The target is a putative internal virion protein: MQNQAQQSAYSENKANADDAFISEQDALQRQQLQEQDSAANDKLLMQQEARQKVAEASNNASASNVAGLSVTGLIDTIKSQELQRQQAADTNLDNTLQSLQSQKRASGNTYKSRVASVQKPSGASLAIGIGNAALGGITTYYQMKK

The starting antibody Fv, numbered sequentially along each chain: VH: QVQLQESGPGLVKPSETLSLTCTVSGGSISLSSYYWGWIRQPPGKGLEWIGSIDYSGSTKYNPSLKSRVTISVDTSKNQFSLKMNSMTAADTAVYYCARLQEFDLFDDDEGVLAALQYWGQGTLVTVSS VL: QSALTQPPSVSGAPGQRVAISCTGSSANIGVLGFAHWYQQLPRTAPKLLIYGSNIRPSGVPDRFSGSQSGTSASLVITGLQPEDEADYFCQSWDLLQRALVFGTGTKVTVL

Predicted complex (target, then binder):
């Protein structure tokens, strides 16, 4: 009676810890992909805007008969500004990815703590066949590392 | 778009040291969220991870190779490098450099999760006398 | 012994469905190491195909899908095309080896 209740509690606690960890990691991985896709779209728009500005600068120079060195300087400025915006977008994404990685580590450390605190039913005859099948890779690893 | 290119000698004599360099373009090796790795593939065979390094010089090595591998980073050149000592015929392979994302899942220096997002073209290294 | 085992080959006719298994353990694919998939066309570098067991990066056709259950992962190609003829590798982190580990590889042949 008491051993069956302990086995049920052990199996349920382990399963709950595994489910929470997998769910949290999956959500964070999907958010990471969304942030990467969003940054890629923003960079594509920056590229399109720079191409449009270069085309406008070239057209205005032709219409007003402006000297070539003046136009080249303007085009170089437009390209330099696009490069700076691209680099800023990369840095912003990097900061976001670091935040997500910190959240993934926090979720992993919480899981590590939960599985370390889950008690198996005791007793030689009860321990032989009941507890071994419930252990996951992370649980086995951190129990062995101790 | 980030691009990686391996460079180095294609032929190495037995017992000598392999030295390869990976040049990164279209992105910065100084970004802190990424790891930079070396992977090899013997002809007609599977893939083996050699090791990885981040912008700060923190390394992880495949324990099966750790005794003879050194990976280094030069952020000023946007490059990272592989040295592998005591080469043998078994080390003949295509060597790839790659950018990895997400290397450590836990606080305790045990790397957990990494995908190899971008790969170089690969360079064949033959070990022959 | 390889930590991740795949069938050496699978084949299908154009338009058919093929599935590639990746059998791991509780030390890798289980809870800790999500599976990633790579496509390697002849004489080219591998290309990331599936991230985090089931996520398709931009540019990967939606006929490729991945899943994970327990200690195993699966890659499914629906509507098989001639250009899908390649080697496919799964990859995970292995806690006991303390290494990134790759599957044994599967050659997909389009009949």
């Amino acid at each position: 009676m008491q051993n069956q209740a302990q086995q049920s509690a052990y199996s349920e606690n382990k399963a709950n810890a595994d489910d929470a960890f997998i769910s949290e990691q999956d959500a964070l991985q999907r958010q990471q992909l969304q942030e990467q896709d969003s940054a890629a779209n923003d960079k594509l728009l920056m590229q399109q805007e720079a191409r449009q500005k270069v085309a406008e600068a070239s057209n205005n120079a032709s219409a007003s008969n402006v000297a070539g060195l003046s136009v080249t300087g303007l085009i170089d400025t437009i390209k330099s500004q696009e490069l700076q915006r691209q680099q800023a977008a990369d840095t912003n994404l990097d900061n976001t990815l670091q935040s997500l990685q910190s959240q993934k580590r926090a979720s992993g450390n919480t899981y590590k703590s939960r599985v370390a605190s889950v008690q198996k039913p005791s007793g030689a005859s009860l321990a032989i066949g009941i507890g071994n099948a419930a252990l996951g890779g992370i649980t086995t690893y951190y129990q062995m590392k101790k | 778009q980030v691009q990686l290119q391996e460079s180095g000698p294609g032929l190495v004599k037995p017992s000598e040291t392999l030295s390869l360099t990976c040049t990164v373009s279209g992105g910065s090796i100084s970004l802190s969220s990424y790891y930079w790795g070396w992977i090899r593939q013997p002809p007609g065979k599977g893939l083996e991870w050699i090791g990885s390094i981040d912008y700060s010089g923190s390394t992880k090595y495949n324990p099966s190779l750790k005794s003879r591998v050194t990976i280094s980073v030069d952020t000023s050149k946007n490059q990272f490098s592989l040295k592998m000592n005591s080469m043998t015929a078994a080390d003949t392979a295509v060597y790839y450099c790659a950018r990895l994302q997400e290397f450590d899942l836990f606080d305790d220096d045990e790397g957990v999760l990494a995908a190899l997002q971008y790969w170089g073209q690969g360079t064949l290294v033959t070990v022959s006398s | 012994q390889s930590a991740l085992t795949q069938p050496p080959s699978v084949s299908g006719a154009p338009g058919q469905r093929v599935a590639i298994s990746c059998t791991g353990s509780s030390a890798n694919i289980g809870v800790l190491g999500f599976a990633h998939w790579y496509q390697q066309l002849p004489r080219t570098a591998p290309k990331l195909l599936i991230y985090g067991s089931n996520i398709r990066p931009s540019g990967v056709p939606d006929r490729f899908s991945g899943s994970q259950s327990g200690t195993s992962a699966s890659l499914v190609i629906t509507g098989l095309q001639p250009e899908d003829e390649a080697d496919y590798f799964c990859q995970s982190w292995d806690l006991l080896q303390r290494a990134l580990v790759f599957g044994t590889g599967t050659k997909v042949t389009v009949l």

All structures and binding outcomes described here are computational predictions, and none has been measured.

## Candidate 1: VH Q117A

The replacement VH Q117A underperforms the starting sequence in silico. VH Gln117, in CDR-H3, only grazes target Gln36, and alanine makes no lasting contact. Even this marginal polar contact may therefore be useful.

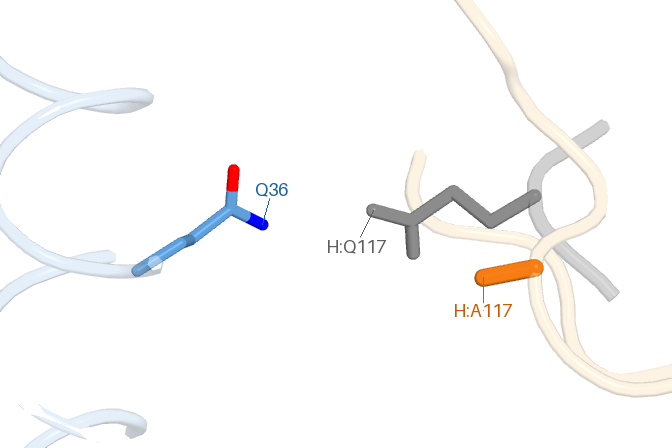
VH Q117A beside target Gln36, with the old side chain gray, the new one orange and the target blue. Dashes in these pictures mark polar contacts in a single prediction; the text follows the consensus of the predictions, so the two can differ.

## Candidate 2: VH S33W

VH S33W is predicted to be severely damaging. In CDR-H1, VH Ser33 hydrogen-bonds to target Asp94 through its backbone and hydroxyl, and rests against target Leu97. Tryptophan lacks the hydroxyl and is probably too bulky here, although the variant has no reliable pose to confirm this.

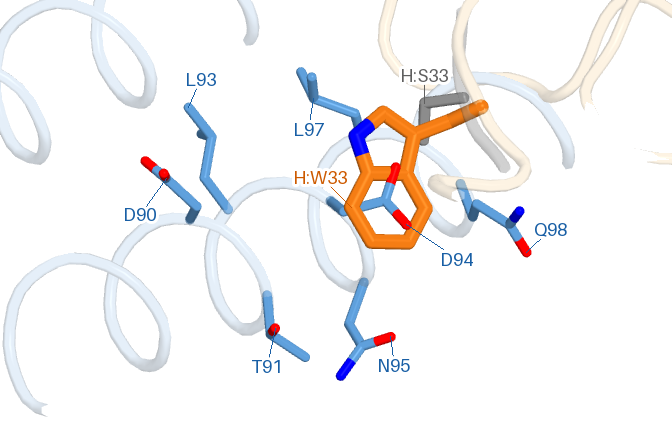
VH S33W overlaid on the parent pose, near target Asp94, Leu97 and Gln98.

## Candidate 3: VH Q101D, D104A, L105Y; VL V31L

Combining VH Q101D, D104A and L105Y with VL V31L ranks far lower than the parent sequence. In the parent, VH Gln101 lies against target Gln32 and VL Val31 against target Ile138, while VH Asp104 and Leu105 skim the surface around target Arg105. The variant cannot be placed with confidence, and no single replacement can be blamed.

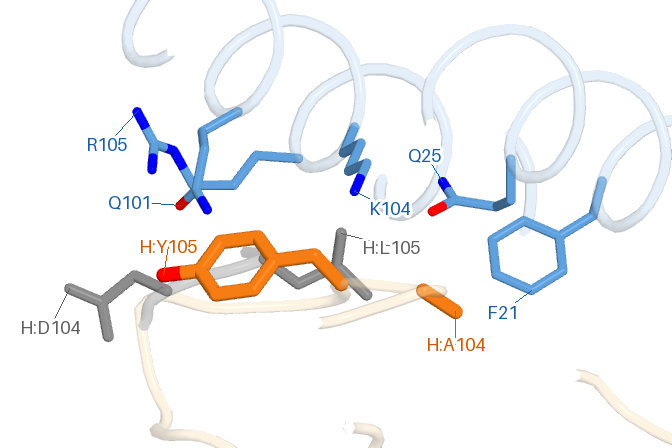
VH L105Y and D104A with target Phe21, Gln25, Gln101, Lys104 and Arg105.

## Candidate 4: VH Q101I, E102K, F103S; VL S53G

With VH Q101I, E102K and F103S plus VL S53G, the candidate outperforms its parent in silico. VH Ile101 keeps the packing against target Gln32, to which the backbone of VH Lys102 now hydrogen-bonds. Whereas VH Phe103 has no steady partner, serine bonds to target Lys104 through its hydroxyl and to target Gln101 through its backbone. VL position 53 stays out of contact, and VH Asp107 loses its backbone bond to target Asn109.

CDR-H3 seems to fit these polar helices more closely, though the gain belongs to the set as a whole. All four replacements enter the parent sequence.

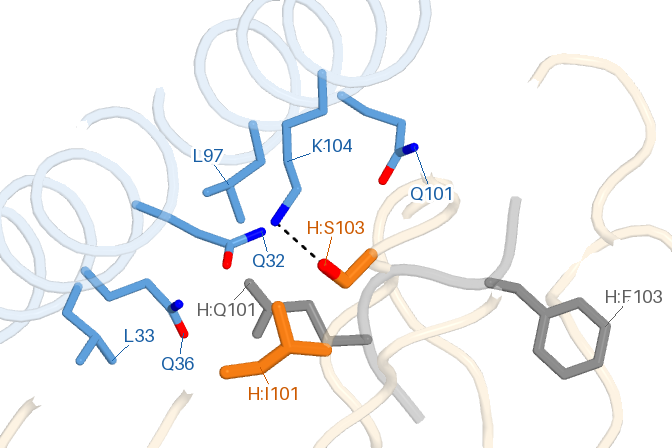
VH Q101I and F103S among target Gln32, Leu33, Gln36, Leu97, Gln101 and Lys104.

## Candidate 5: VH L31R, D104E, F106H, D109N

Together, VH L31R, D104E, F106H and D109N rank far lower. In the parent, VH Leu31 contacts target Asp90 and Asp94, VH Asp104 forms a salt bridge with target Arg105, and VH Phe106 nestles among target Gly108, Lys112, Ile138 and Tyr142. VH Asp109 has no steady partner. Lengthening the acid or making the ring more polar could spoil the fit, but no dependable pose emerges.

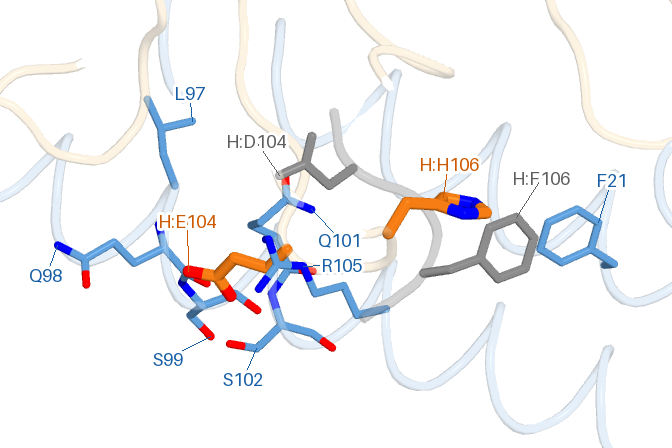
VH F106H and D104E overlaid on the parent pose, near target Phe21, Gln101 and Arg105.

## Candidate 6: VH L31S, S32D, S33R; VL R98F

The set VH L31S, S32D and S33R with VL R98F underperforms heavily in silico and yields no credible pose. The original CDR-H1 residues all engage target Asp94, whereas VL Arg98 merely brushes target Tyr141. Removing the bonding hydroxyls and placing an aspartate beside the target's acid are plausible causes.

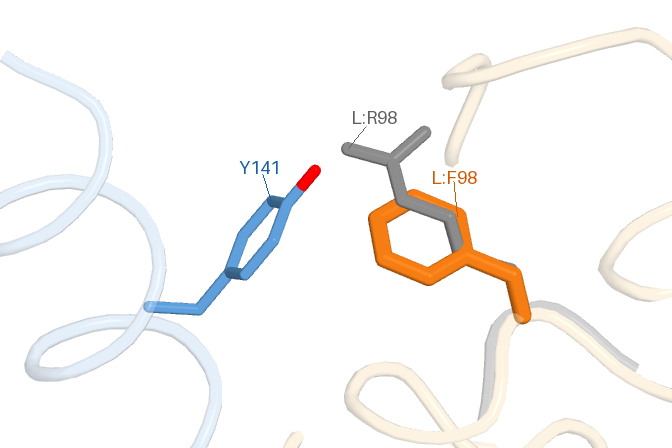
VL R98F overlaid on the parent pose, beside target Tyr141.

## Candidate 7: VL F34L

VL F34L, in CDR-L1, is predicted to be advantageous and is carried into the parent sequence. Phenylalanine lies on target Ile22 and Gln25, while leucine sits further along the helix, against target Asp26, Gln29 and Arg30. The pose shifts, and VH Ile101 gains packing with target Leu33, Gln36 and Leu97.

In exchange, VH Ser32 loses its side-chain bond to target Asp94, and VL Tyr51 leaves target Gln29 and Gln32. The smaller side chain may help chiefly by letting the whole Fv settle differently.

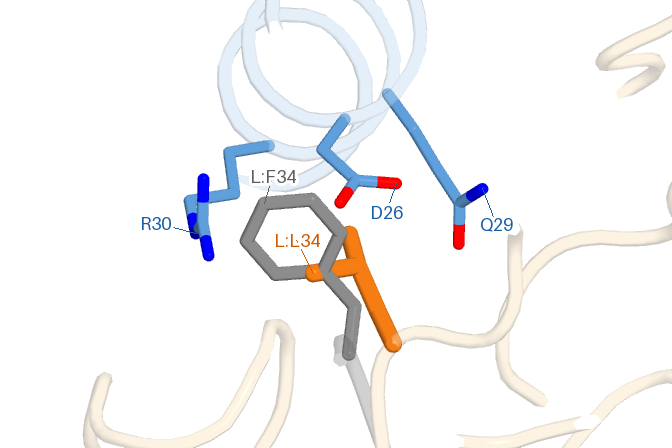
VL F34L with target Asp26, Gln29 and Arg30, the previous binder overlaid on the new pose.

## Candidate 8: VH S103F

The reversion VH S103F ranks far lower. Serine hydrogen-bonds to target Gln32, Gln101 and Lys104, whereas phenylalanine makes only glancing contacts. As the pose shifts, VL Leu95 reaches target Tyr141, but VH Ile101 leaves target Leu33 and Leu97, and VH Arg99 loses its bond to target Gln36. Tested alone, the serine matters in this background, apparently because a small hydroxyl group suits the polar site.

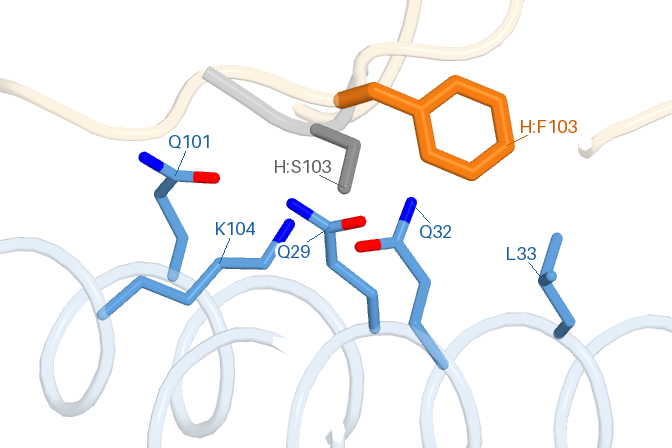
VH S103F with target Gln29, Gln32, Leu33, Gln101 and Lys104.

## Candidate 9: VH D104P

Severe damage is predicted for VH D104P. The aspartate pairs with target Arg105, and its backbone bonds to target Gln101. Proline removes the charge and the amide hydrogen while constraining the loop. Without a trustworthy pose, these possible causes cannot be separated.

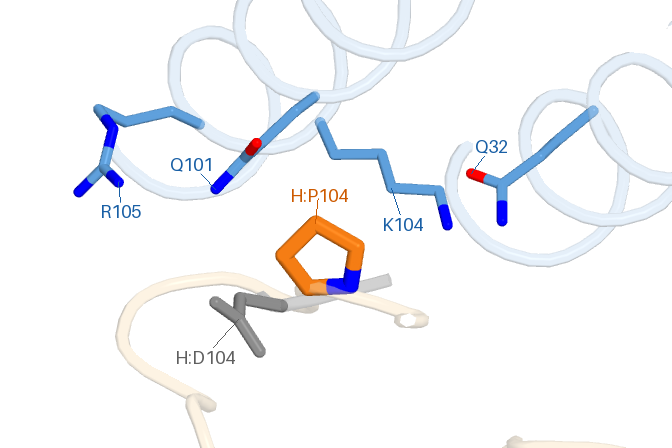
VH D104P with target Gln32, Gln101, Lys104 and Arg105.

## Candidate 10: VL L32I

VL L32I is predicted to be tolerated, ranking about level with the parent sequence, and is not retained. This CDR-L1 side chain trades target Gln25 for Ile22 and Ile138, and VH Ala114 gains contact with target Leu33. The isomers appear to offer comparable packing.

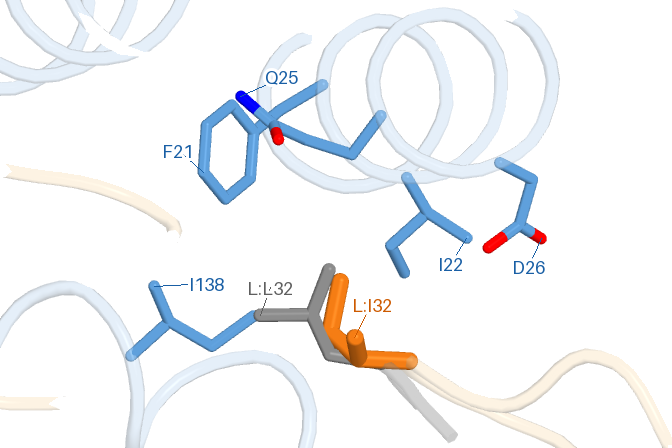
VL L32I with target Phe21, Ile22, Gln25, Asp26 and Ile138.

## Candidate 11: VH F106Y

VH F106Y leaves the ranking essentially unchanged, so phenylalanine stays. The ring remains on target Gly108 but exchanges target Phe21, Lys112 and Tyr142 for Ile130 and Gly131. Elsewhere, VH Ala114 meets target Leu33 and VL Asn54 bonds to target Arg30. Glycine leaves room on a helix surface, which either ring seems able to fill.

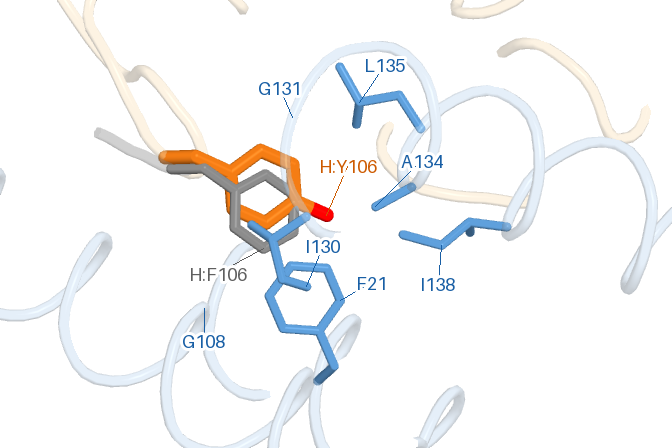
VH F106Y near target Phe21, Gly108, Ile130 and Gly131.

## Candidate 12: VH S33R, I101R; VL V31L, I55L

A candidate carrying VH S33R and I101R with VL V31L and I55L greatly underperforms in silico, with no reliable pose. Arginine replaces both the serine bonded to target Asp94 and the isoleucine lying against target Leu33 and Leu97, and may be too large for either site. The VL replacements are milder but could contribute, since VL Ile55 contacts target Arg30 and Gln34.

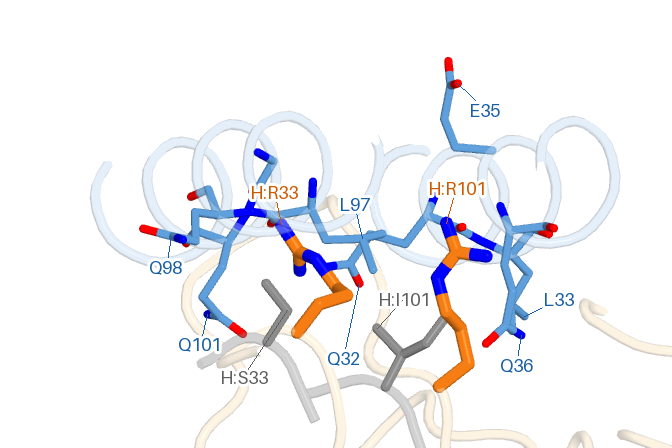
VH I101R and S33R overlaid on the parent pose, near target Gln32, Leu33, Gln36 and Leu97.

## Candidate 13: VH S103D

VH S103D ranks lower than the parent sequence. Aspartate forms a salt bridge with target Lys104 and a hydrogen bond to target Gln29, but gives up serine's bonds to target Gln32 and Gln101. The shifted pose adds hydrogen bonds elsewhere while separating VH Ile101 from target Leu33 and breaking the backbone bond of VH Lys102 to target Gln32. Complementary charge apparently fails to repay the altered fit.

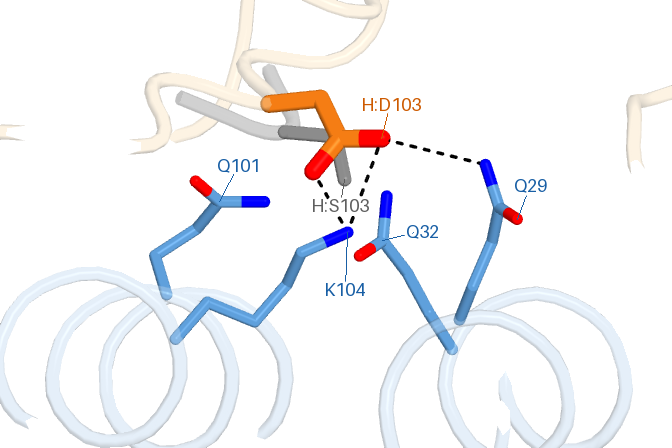
VH S103D with target Gln29, Gln32, Gln101 and Lys104.

## Candidate 14: VH Y34K, S103K, D109N, A114P

VH Y34K, S103K, D109N and A114P are jointly predicted to be highly damaging. They remove the ring resting on target Leu97, put a positive charge near target Lys104, neutralize a partner of target Lys145 and introduce proline beside target Gln29. Any of these could hurt, and the variant's placement is too uncertain to tell which.

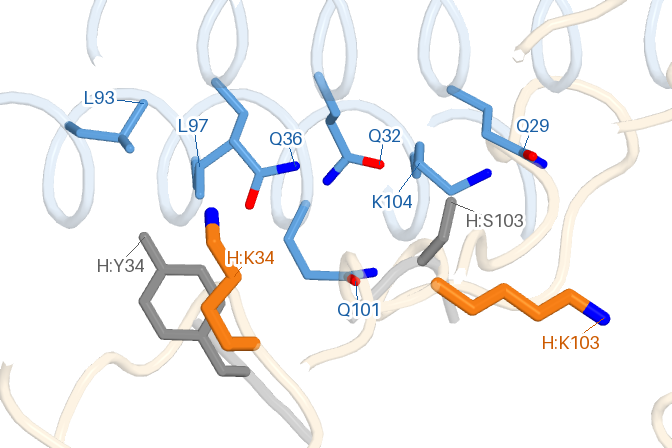
VH S103K and Y34K overlaid on the parent pose, near target Gln32, Leu97, Gln101 and Lys104.

## Candidate 15: VH S103N

VH S103N underperforms by a wide margin in silico. Asparagine keeps the bond to target Lys104 but loses those to target Gln32 and Gln101. The pose moves, and despite gains in CDR-H1 and CDR-L2, VH Ile101, Leu105 and Gln117 lose their packing with target Leu33, Phe21 and Gln36, respectively. Polarity alone seems insufficient here, and small size probably matters too.

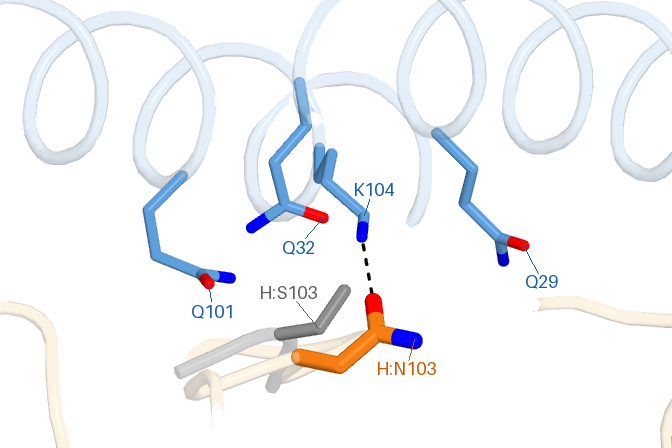
VH S103N with target Gln29, Gln32, Gln101 and Lys104.

## Candidate 16: VH D109F

VH D109F is predicted to be damaging. In the current parent, the aspartate lies against target Tyr142 and pairs with target Lys145, while phenylalanine contacts target Tyr141 instead. VH Leu105 also leaves target Phe21, and VL Ser58 loses a bond to target Asp37. The new aromatic contact seems a poor exchange for these interactions.

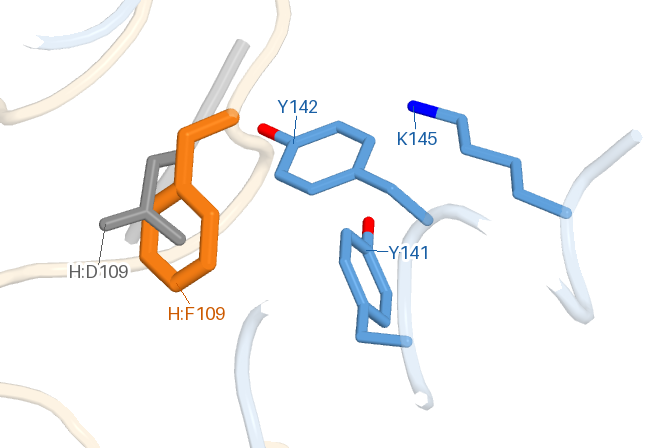
VH D109F with target Tyr141, Tyr142 and Lys145.

## Candidate 17: VH S32G, I101R, D108S; VL V31I

Introducing VH S32G, I101R and D108S with VL V31I lowers the ranking sharply. The candidate loses the hydroxyl bonded to target Gln98, the isoleucine against target Leu33 and Leu97, and the acid paired with target Lys112 and Lys145. VL Val31 has only faint contacts to lose. With no convincing pose, the cause remains unresolved.

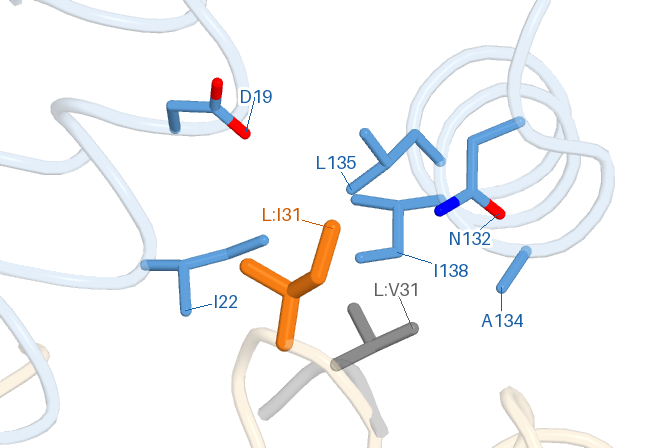
VL V31I overlaid on the parent pose, near target Ile22, Ala134, Leu135 and Ile138.

## What the predictions favor

The best design is candidate 7, which carries VH Q101I, E102K and F103S with VL F34L and S53G: VH: QVQLQESGPGLVKPSETLSLTCTVSGGSISLSSYYWGWIRQPPGKGLEWIGSIDYSGSTKYNPSLKSRVTISVDTSKNQFSLKMNSMTAADTAVYYCARLIKSDLFDDDEGVLAALQYWGQGTLVTVSS VL: QSALTQPPSVSGAPGQRVAISCTGSSANIGVLGLAHWYQQLPRTAPKLLIYGGNIRPSGVPDRFSGSQSGTSASLVITGLQPEDEADYFCQSWDLLQRALVFGTGTKVTVL

It ranks far higher than the starting sequence, and its interface is predicted with moderate confidence.

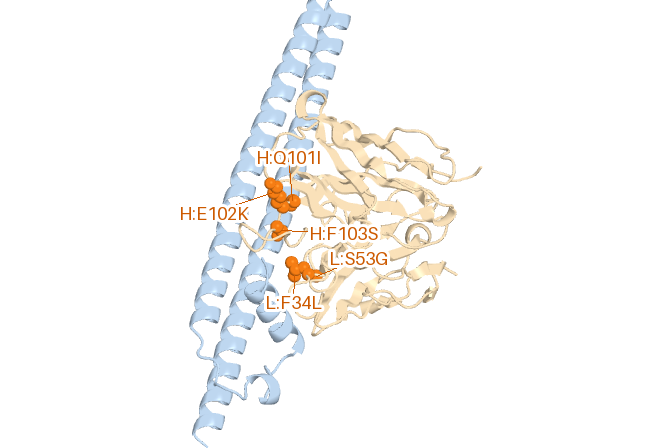
The final complex, with the target pale blue, the binder pale orange and side chains that differ from the start as orange spheres.

The predictions favor small hydroxyl side chains at the polar sites on these helices: VH Ser33 at target Asp94, and VH Ser103 among target Gln32, Gln101 and Lys104. Aliphatic packing accompanies them, with VH Ile101 against target Leu33 and Leu97, and leucine preferred to phenylalanine at VL position 34. Further along CDR-H3, either phenylalanine or tyrosine at VH position 106 covers target Gly108, while VH Asp104, Asp108 and Asp109 complement the positive charges of target Arg105, Lys112 and Lys145.

The computed outcomes argue against enlarging either serine, placing proline at VH position 104, exchanging VH Asp109 for phenylalanine or trimming VH Gln117 to alanine. Arginine at VH position 33 or 101 also looks unfavorable, although it appears only alongside other replacements.